Client: The target is tRNA (guanine-N1)-methyltransferase, possibly one domain of it, and the binder is a 69-residue minibinder.
Target sequence: MRNKVYLSLVHYPVYNRNKDIVCTSVTNFDIHDISRSCGTYEIKGYRLVVPVDAQKKLTERIIAYWQDGTGGQYNKDREQAFKVTDVAESIEDVVKEIEKIEGQKPLIITTSARTFNNSISYKDLSKQIFEDDKPYLLLFGTGWGLTDEVMAMSDYILEPIRANSKYNHLSVRAAVAIILDRLFGEN
Starting binder: QSKEEIKEFAKEAKEIMKDIKKELKNGLMSKDDQKKFVANALDFLLEKADGKGVSKELALKIMKYIMKQ

This is the structural model for those sequences.
């Protein structure tokens, strides 16, 4: 049963190109495209993790505009997707929120373009999610990826997307759509 | 475009620009991310202006005026 799957897009903490720990900017693609992907695959909650106050406030205004403001009046499909979308200040706050909703802490699934020896396959993760009754939180990194500290929080690391090429520079919104389809799509 | 809708747009634009200026001073974001943040805010304000019937030209004039303060 996949009715307990949550997704976070992490803007902090992430790496930049130089391996500094930074807070990336929330883009309209992060808000709109990923909300629609989450709606399509029936993700129970989508949380943009943004500790920076001005970004959080702006993101909240954008979400509210599309949920039940003028934007929602013009586009009912987008309004539906935004019902599950909100902002959180930290990954820890998302975990606490899920525990409150579901009655137990989620299993944390991190994603990375890097290969890890202990990665879980899409097939094995999908089977586990459908067979057990536990909540899951999928973490996606912006910028140059989730920090080592965030990767260490995970219960499982999902194997990277492979396309038999040296080029591996997908936008995060593309990676989300591909991974959700590999986990939950009809095959 | 009504006078009241223009006033409401200008008030919200001023609030958003104030939050942006405050955050740019804090220095947590890189310069590239600051540019993206400003661009995202401007895109949203133009979307709101369109929804209120405020012309793009007038909306840009209002935002430019606010940024000079």
């Amino acid at each position: 049963m996949r009715n307990k799957v949550y997704l976070s897009l992490v803007h902090y903490p992430v790496y930049n190109r130089n391996k500094d720990i930074v807070c990336t900017s929330v883009t309209n693609f992060d808000i709109h495209d990923i909300s629609r992907s989450c709606g399509t695959y029936e993700i129970k909650g989508y949380r943009l993790v943004v500790p920076v106050d001005a970004q959080k406030k702006l993101t909240e205004r954008i979400i509210a505009y599309w949920q039940d403001g003028t934007g929602g009046q013009y586009n009912k499909d987008r309004e539906q997707a935004f019902k599950v979308t909100d902002v959180a200040e930290s990954i820890e706050d998302v975990v606490k929120e899920i525990e409150k909703i579901e009655g137990q802490k989620p299993l944390i699934i991190t994603t990375s373009a890097r290969t890890f020896n202990n990665s879980i396959s899409y097939k094995d993760l999908s089977k586990q999610i459908f067979e057990d009754d536990k909540p899951y939180l999928l973490l996606f990194g912006t910028g140059w990826g989730l920090t080592d500290e965030v990767m260490a929080m995970s219960d499982y690391i999902l194997e990277p997307i492979r396309a038999n090429s040296k080029y591996n520079h997908l936008s995060v919104r593309a990676a989300v759509a591909i991974i959700l389809d590999r986990l939950f799509g009809e095959n | 475009q009504s006078k009241e809708e223009i006033k409401e747009f200008a008030k919200e634009a001023k609030e958003i620009m104030k939050d942006i200026k405050k955050e740019l001073k804090n220095g947590l974001m890189s310069k590239d991310d600051q540019k993206k943040f400003v661009a995202n805010a401007l895109d949203f304000l133009l979307e709101k202006a369109d929804g209120k019937g405020v012309s793009k030209e007038l909306a840009l004039k209002i935002m430019k005026y606010i940024m000079k303060q």
Every structure and every ranking we discuss is computed, not measured at the bench. Begin with F37K + A41L + E47K, all on the binder's helix 2. What do the old residues touch, and how does the design fare?

Consultant: F37 sits against target A54, Q55 and L58, and its backbone hydrogen-bonds to target S25. A41 only grazes target L58, while E47 lies against target Y65 and W66. The triple substitution is predicted to be strongly deleterious, so the starting design remains the best design so far. The model finds no reliable pose, so no new contacts can be described. One plausible reason is that K37 puts a charge where an aromatic ring met the nonpolar A54 and L58.

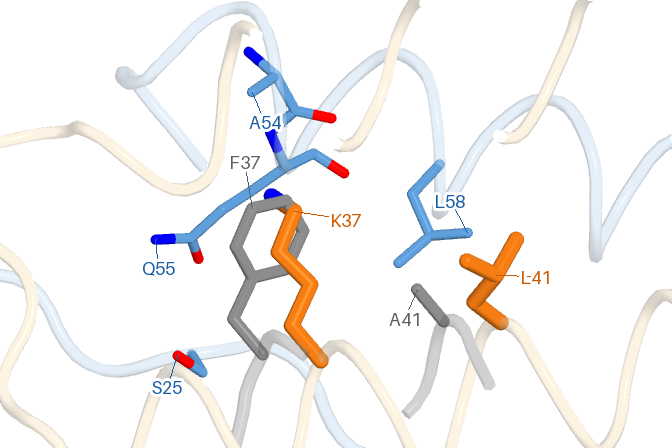
Binder F37K and A41L near target S25, A54, Q55 and L58, with old side chains gray, new ones orange and target residues blue. Here and below, any dashes link polar atoms that lie close in one sampled model; the text goes by what most predictions agree on, which may be fewer bonds.

Client: Next is I16F + F37H + F44A. I16 is on helix 1, the other two on helix 2. What is at stake?

Consultant: I16 rests on target R61. F37 has the contacts just described, and F44 covers target L58, R61, I62 and Y65. Predicted affinity falls sharply, and the substitutions are dropped. Again the pose is too uncertain to read. A44 is much smaller than F44 and probably leaves part of that nonpolar patch uncovered, though the three changes can't be separated.

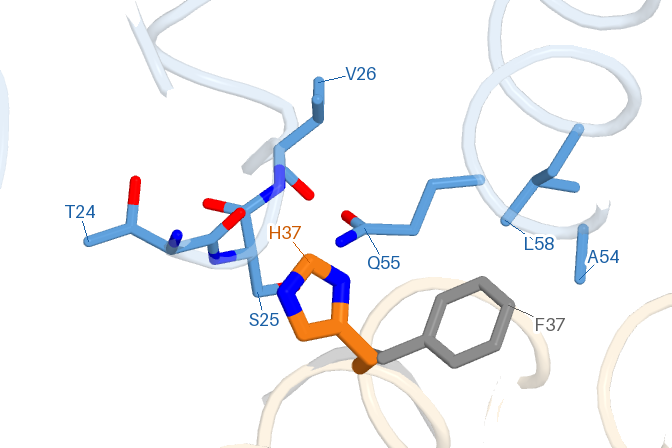
Binder F37H, laid onto the earlier design's pose, near target T24, S25, V26, A54, Q55 and L58.

Client: Now N40R + A41W + F44L, three neighbors on helix 2.

Consultant: N40 makes hydrogen bonds to the backbone of target V26 and to target N28, and it also touches target T27. A41 has its slight contact with L58, and F44 its broad one around I62 and Y65. This design ranks worse than the best so far, which stands. No trustworthy pose emerges. Two of the new side chains, R40 and W41, are much bulkier than the old ones, so crowding is a possible cause.

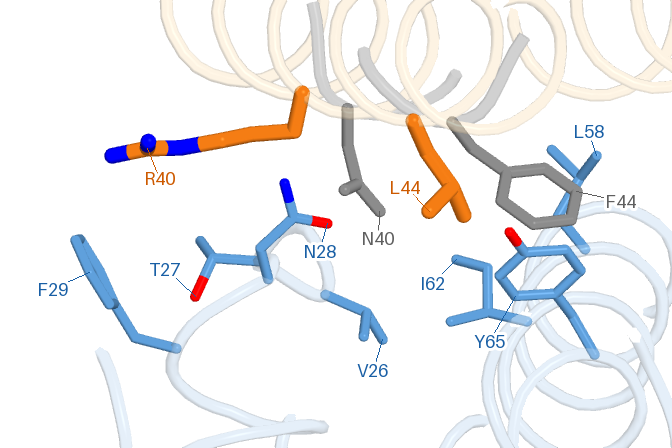
Binder N40R and F44L near target V26, T27, N28, F29, L58, I62 and Y65.

Client: What about E15F + M29R + A41T, which touches helix 1, the loop and helix 2?

Consultant: E15 forms a salt bridge with target R61, M29 in the loop contacts target Q55, and A41 just reaches L58. The combination is predicted to weaken binding, so none of it is kept. The new contacts can't be resolved. F15 has no charge to pair with R61, which may account for some of the loss.

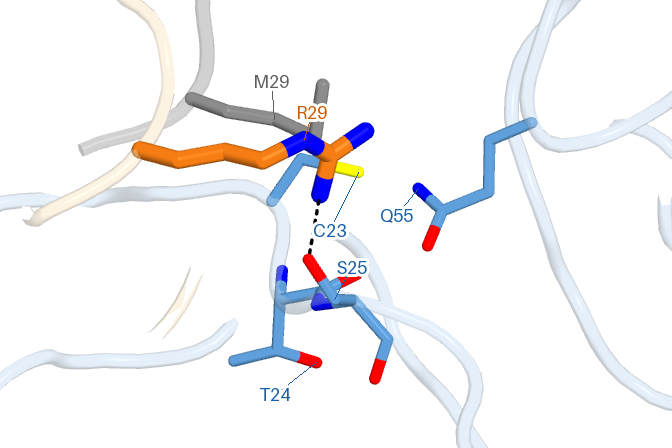
Binder M29R near target C23, T24, S25 and Q55.

Client: E15 changes again in E15H + F44N + E47R. What do these three give up?

Consultant: They give up the salt bridge to target R61, the nonpolar cover over L58, I62 and Y65, and the contact with Y65 and W66. The design is predicted to be strongly deleterious, and the starting design is still the one to beat. The model offers no dependable pose. The likeliest common thread is polarity: N44 is a polar side chain facing a largely nonpolar patch.

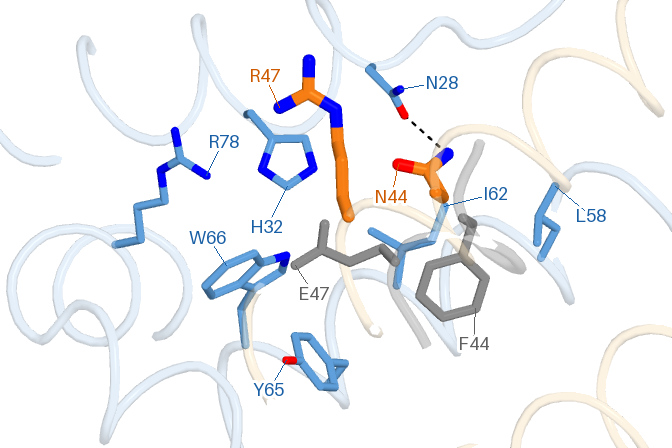
Binder F44N and E47R near target N28, H32, L58, I62, Y65, W66 and R78.

Client: Then E12Y + L28W + F44I: one position on helix 1, one in the loop, one on helix 2.

Consultant: E12 is a second salt-bridge partner for target R61. L28 touches target C23 and V52, and F44 is the aromatic residue on the L58 to Y65 patch. Predicted affinity drops by a wide margin, and the design is set aside. With no reliable pose, the cause stays open. I44 is nonpolar but not aromatic, and Y12 can't replace a negative charge beside R61; either could contribute.

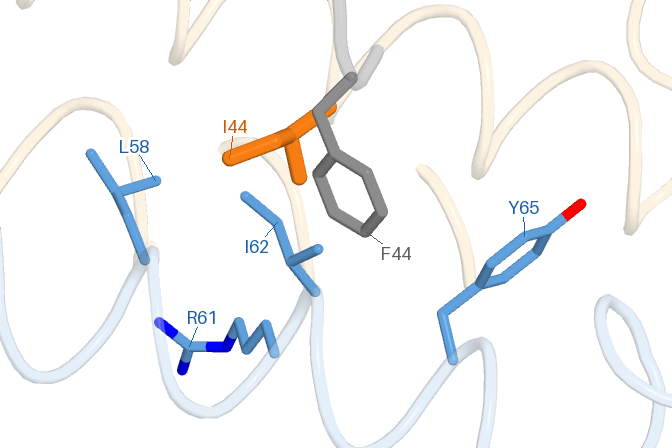
Binder F44I near target L58, R61, I62 and Y65.

Client: Consider D19Q + M29H + G51Y, on helix 1, in the loop and on helix 2.

Consultant: D19 touches target A54, M29 touches Q55, and G51 comes just within reach of target Y65 and T70. The trio ranks worse in the predictions, leaving the best design so far unchanged. The new pose is too uncertain to interpret. Going from glycine to tyrosine is a large jump in size, so G51Y may not fit, but nothing here isolates it.

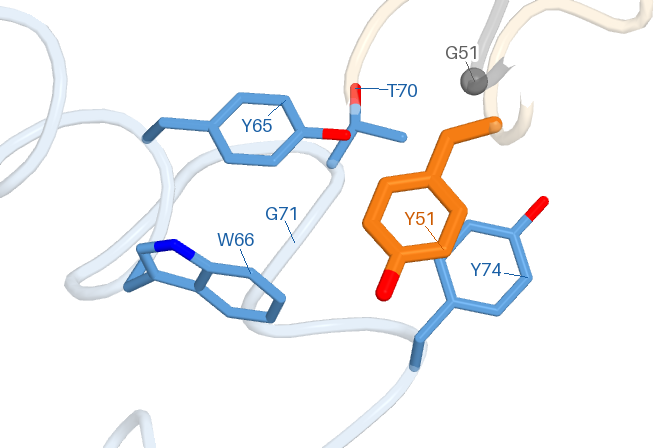
Binder G51Y near target Y65, W66, T70, G71 and Y74.

Client: Take N40L + D43S, both on helix 2. N40 has those hydrogen bonds to lose.

Consultant: It does, to the backbone of target V26 and to N28, along with its contact with T27. D43 only skims N28. This pair is predicted to strengthen binding by a large margin, so both substitutions are carried forward. L40 now lies against target V26, T27, N28, L58 and I62, while S43 still only skims N28. M29 also gains a contact with S25. The likely reason is that a nonpolar side chain suits V26, L58 and I62 better than a polar one, though D43S was never tested apart.

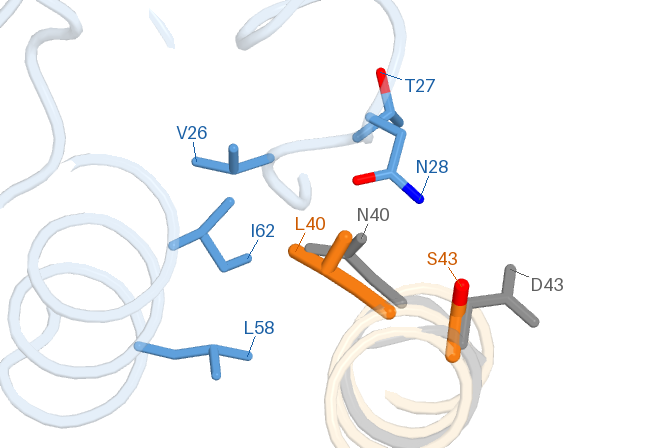
Binder N40L and D43S near target V26, T27, N28, L58 and I62.

Client: On that new background, try K36E + E47F, again on helix 2.

Consultant: K36 makes only slight contact with target S25, and E47 lies against Y65 and W66. The design is predicted to be strongly deleterious and isn't adopted. E36 has slight contact with S25 and T27, F47 keeps only a marginal touch on Y65, and D33 loses its side-chain contact with S25. The lost contact with W66 may matter: an aromatic residue at 47 doesn't automatically stack on the target's aromatics.

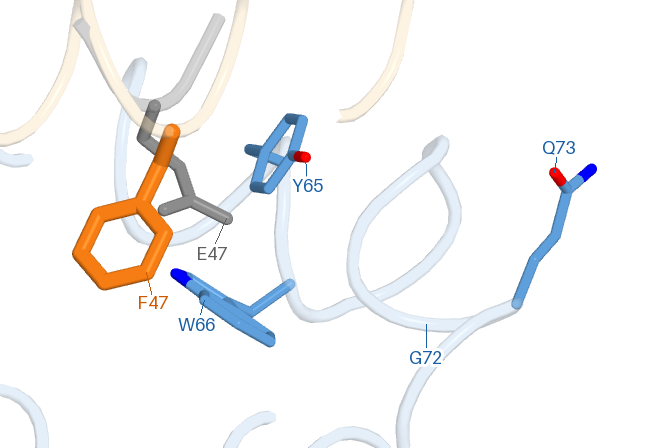
Binder E47F near target Y65, W66, G72 and Q73.

Client: Next, D19L + K22E on helix 1 with D33Y on helix 2.

Consultant: D19 now has only a faint contact with target A54 and K57, and K22 has no steady one. D33 touches target T24 and S25 and hydrogen-bonds to the S25 backbone. Predicted affinity rises, and all three substitutions join the best design so far. L19 settles on K57 and L58. Y33 covers C23, T24 and S25 and hydrogen-bonds to Q55. E22 touches A54 but sits near D53, a like charge. A41 gains L58, while I16 loses R61 and E23 loses V52 and A54. The added nonpolar contact at L19 is a reasonable explanation, though the gain belongs to the group.

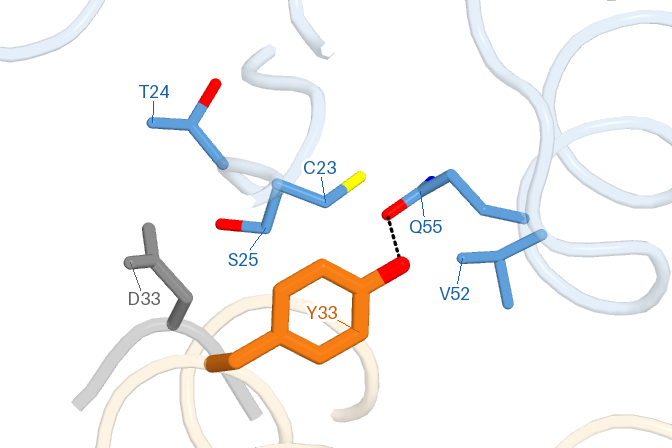
Binder D33Y near target C23, T24, S25, V52 and Q55.

Client: What of E23Y + G51L, one on each helix?

Consultant: E23 just reaches target V52 and A54, and G51 just reaches Y65. Together the substitutions are predicted to be deleterious, so E23 and G51 stay. Yet the local contacts grow: Y23 hydrogen-bonds to S25 and touches V52, A54 and Q55, while L51 meets Y65 and Y74. Elsewhere, Y33 loses its hydrogen bond to Q55 but gains V22 and a backbone hydrogen bond to S25, and E47 loses Y65. Those losses may offset the gains, but the contacts don't settle it.

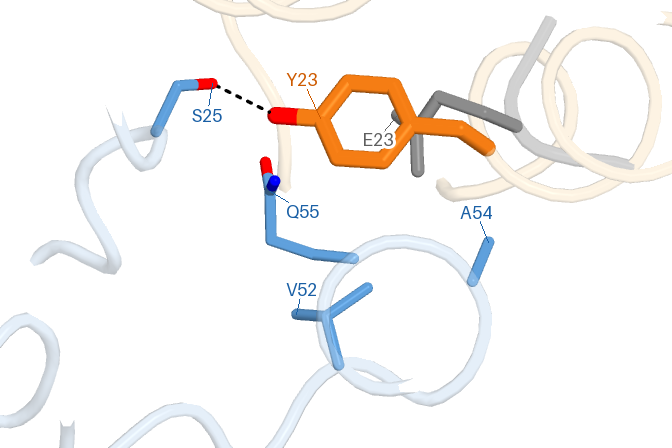
Binder E23Y near target S25, V52, A54 and Q55.

Client: And L19A + K36N + E47M?

Consultant: L19 covers target K57 and L58, K36 slightly touches S25, and E47 lies against Y65 and W66. The design ranks far worse and is discarded. A19 has no steady target contact, N36 gains a hydrogen bond to S25, and M47 keeps both of E47's aromatic neighbors. E22 also loses A54, and Y33 trades C23 for contact with Q55. The clearest local loss is at 19, where alanine is probably too small to replace leucine.

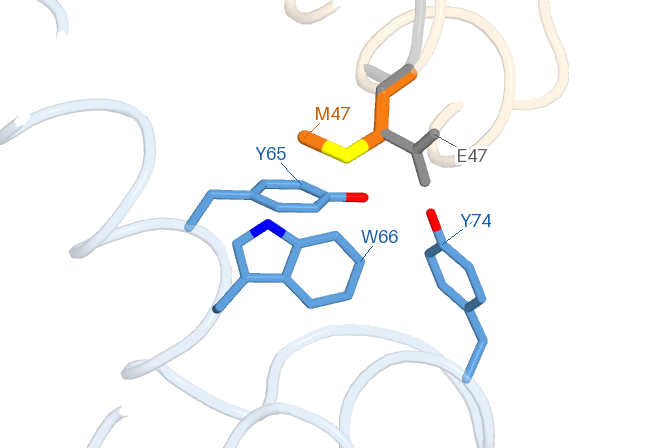
Binder E47M near target Y65, W66 and Y74.

Client: K36N returns in E23V + K36N + K48V. How does this set compare?

Consultant: E23 and K36 have only slight contacts, with target V52 and A54 and with S25 respectively. K48 rests on Y65. The set is predicted to be beneficial, and all three substitutions are kept. V23 is still only near A54, N36 still only near S25, and V48 still rests on Y65. L19 gains A54, while E47 loses Y65. The direct contacts hardly change, so they explain little; less charge beside nonpolar or aromatic neighbors may help.

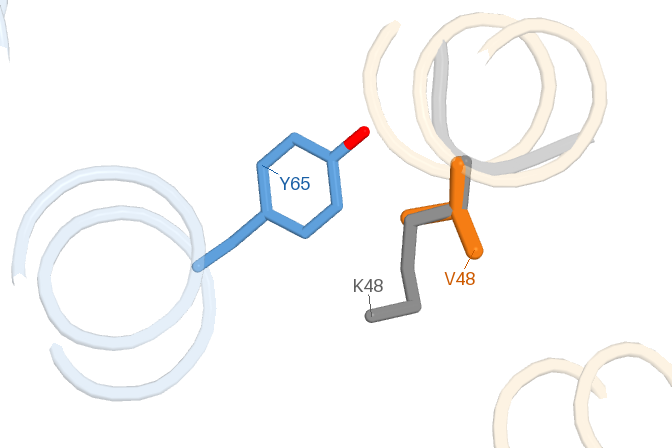
Binder K48V near target Y65.

Client: Now Y33F + L40Q + F44S, all on helix 2.

Consultant: Y33 touches target C23, T24 and S25 and hydrogen-bonds to Q55. L40 covers V26, N28, L58 and I62, and F44 covers R61, I62 and Y65. Binding is predicted to weaken greatly, so the three old residues remain. F33 touches T24, S25 and V52, without the Q55 hydrogen bond. Q40 hydrogen-bonds to the V26 backbone, N28 and Q55 and still touches L58 and I62. S44 hydrogen-bonds to N28 but otherwise keeps only I62, and E47 loses W66. The new hydrogen bonds apparently don't repay the lost nonpolar cover.

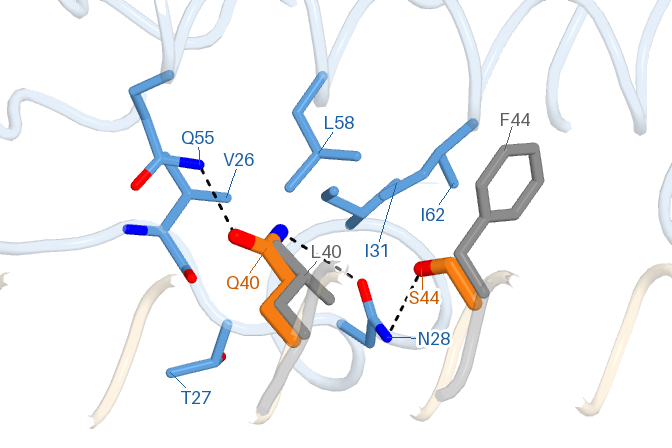
Binder L40Q and F44S near target V26, T27, N28, I31, Q55, L58 and I62.

Client: Position 33 goes back to aspartate in K18N + L24R + Y33D. The first two are on helix 1. What happens?

Consultant: K18 and L24 have no steady target contact, so Y33, with its hold on C23, T24, S25 and Q55, is the only one at the interface. The predicted effect is neutral, and the best design so far is retained unchanged. N18 and R24 still touch nothing steadily. D33 contacts T24 and S25 and hydrogen-bonds to both the backbone and side chain of S25. Nearby, V23 gains A54, N26 gains V52 and L28 gains target Y12, while I16 loses L58 and L40 loses V26. Hydrogen bonding to S25 may compensate for what the tyrosine offered.

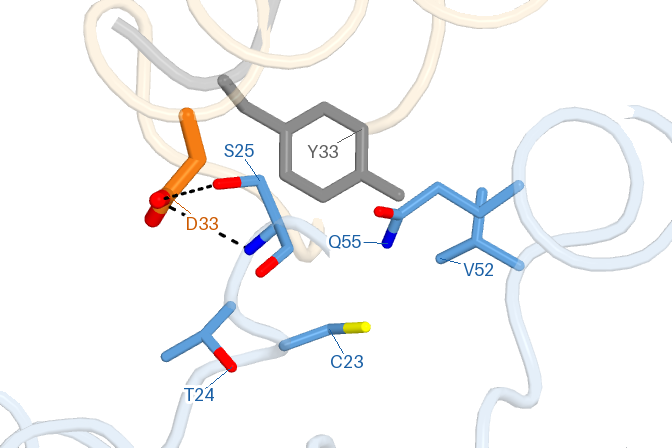
Binder Y33D near target C23, T24, S25, V52 and Q55.

Client: Then L19K on helix 1 with Y33F + K52E on helix 2.

Consultant: L19 covers target A54, K57 and L58, Y33 has its usual contacts, and K52 just reaches T70. The design is predicted to be strongly deleterious and goes no further. K19 still touches K57 and L58 but not A54. F33 meets T24, S25, V52 and Q55 without the hydrogen bond, and E52 still just reaches T70. L40 gains I31, E15 keeps less contact with R61, and I16 loses L58. K19 places a positive charge near K57, also positive, which is a likely penalty.

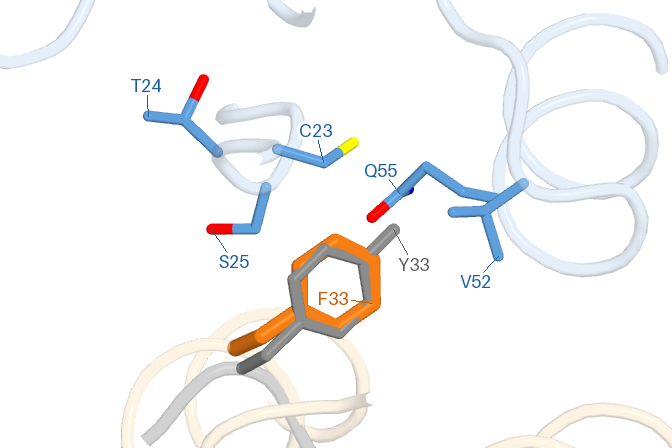
Binder Y33F near target C23, T24, S25, V52 and Q55.

Client: Which design finishes on top, and what does this target want from a binder?

Consultant: The best overall is the one completed by E23V + K36N + K48V. It also carries N40L, D43S, D19L, K22E and D33Y, and it ranks far better than the start.
Final binder: QSKEEIKEFAKEAKEIMKLIKEVLKNGLMSKDYQKNFVALALSFLLEVADGKGVSKELALKIMKYIMKQ

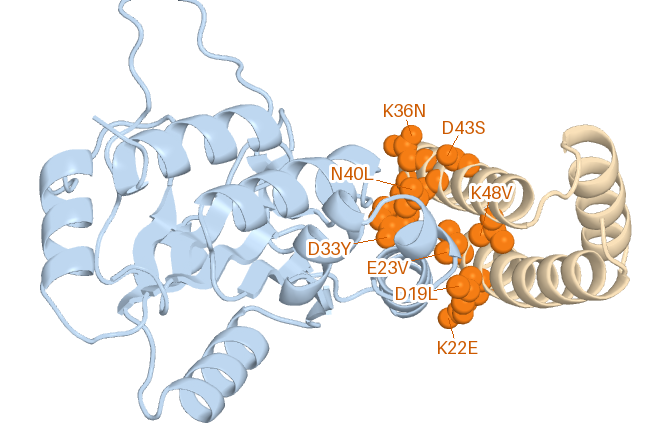
The whole final complex, with the target pale blue, the binder pale orange and the side chains that differ from the start shown as orange spheres.

The predictions favor a nonpolar core on helix 2. Position 40 wants leucine against target V26, L58 and I62; the designs with arginine or glutamine there rank worse. Position 44 wants phenylalanine against R61, I62 and Y65: alanine, leucine, asparagine, isoleucine and serine all appear only in losing designs. F37, over A54, Q55 and L58, also looks worth keeping, since lysine and histidine fare no better. Each of these changes came with others, so the pattern is stronger than any single case.

On helix 1, position 19 favors leucine beside A54, K57 and L58. Glutamine, alanine and lysine there all belong to losing designs, which suggests avoiding side chains that are polar, too small or positively charged. E12 and E15 suit the positive R61, and every design that replaces either one ranks worse.

Keep E47 near W66 and Y74: lysine, arginine, phenylalanine and methionine all occur in losing designs, even where methionine keeps the same neighbors. Position 33 is more tolerant. Tyrosine and aspartate rank about equally, each with a hydrogen bond, while phenylalanine, which has none, appears only in losing company.

Valine at 23 and 48 is a reasonable choice, with the credit shared. N36 appears in both a losing and a winning design, so it decides little by itself. Be wary of bulk at G51, and don't judge a design by its number of contacts: E23Y + G51L adds several and is still predicted to bind less well.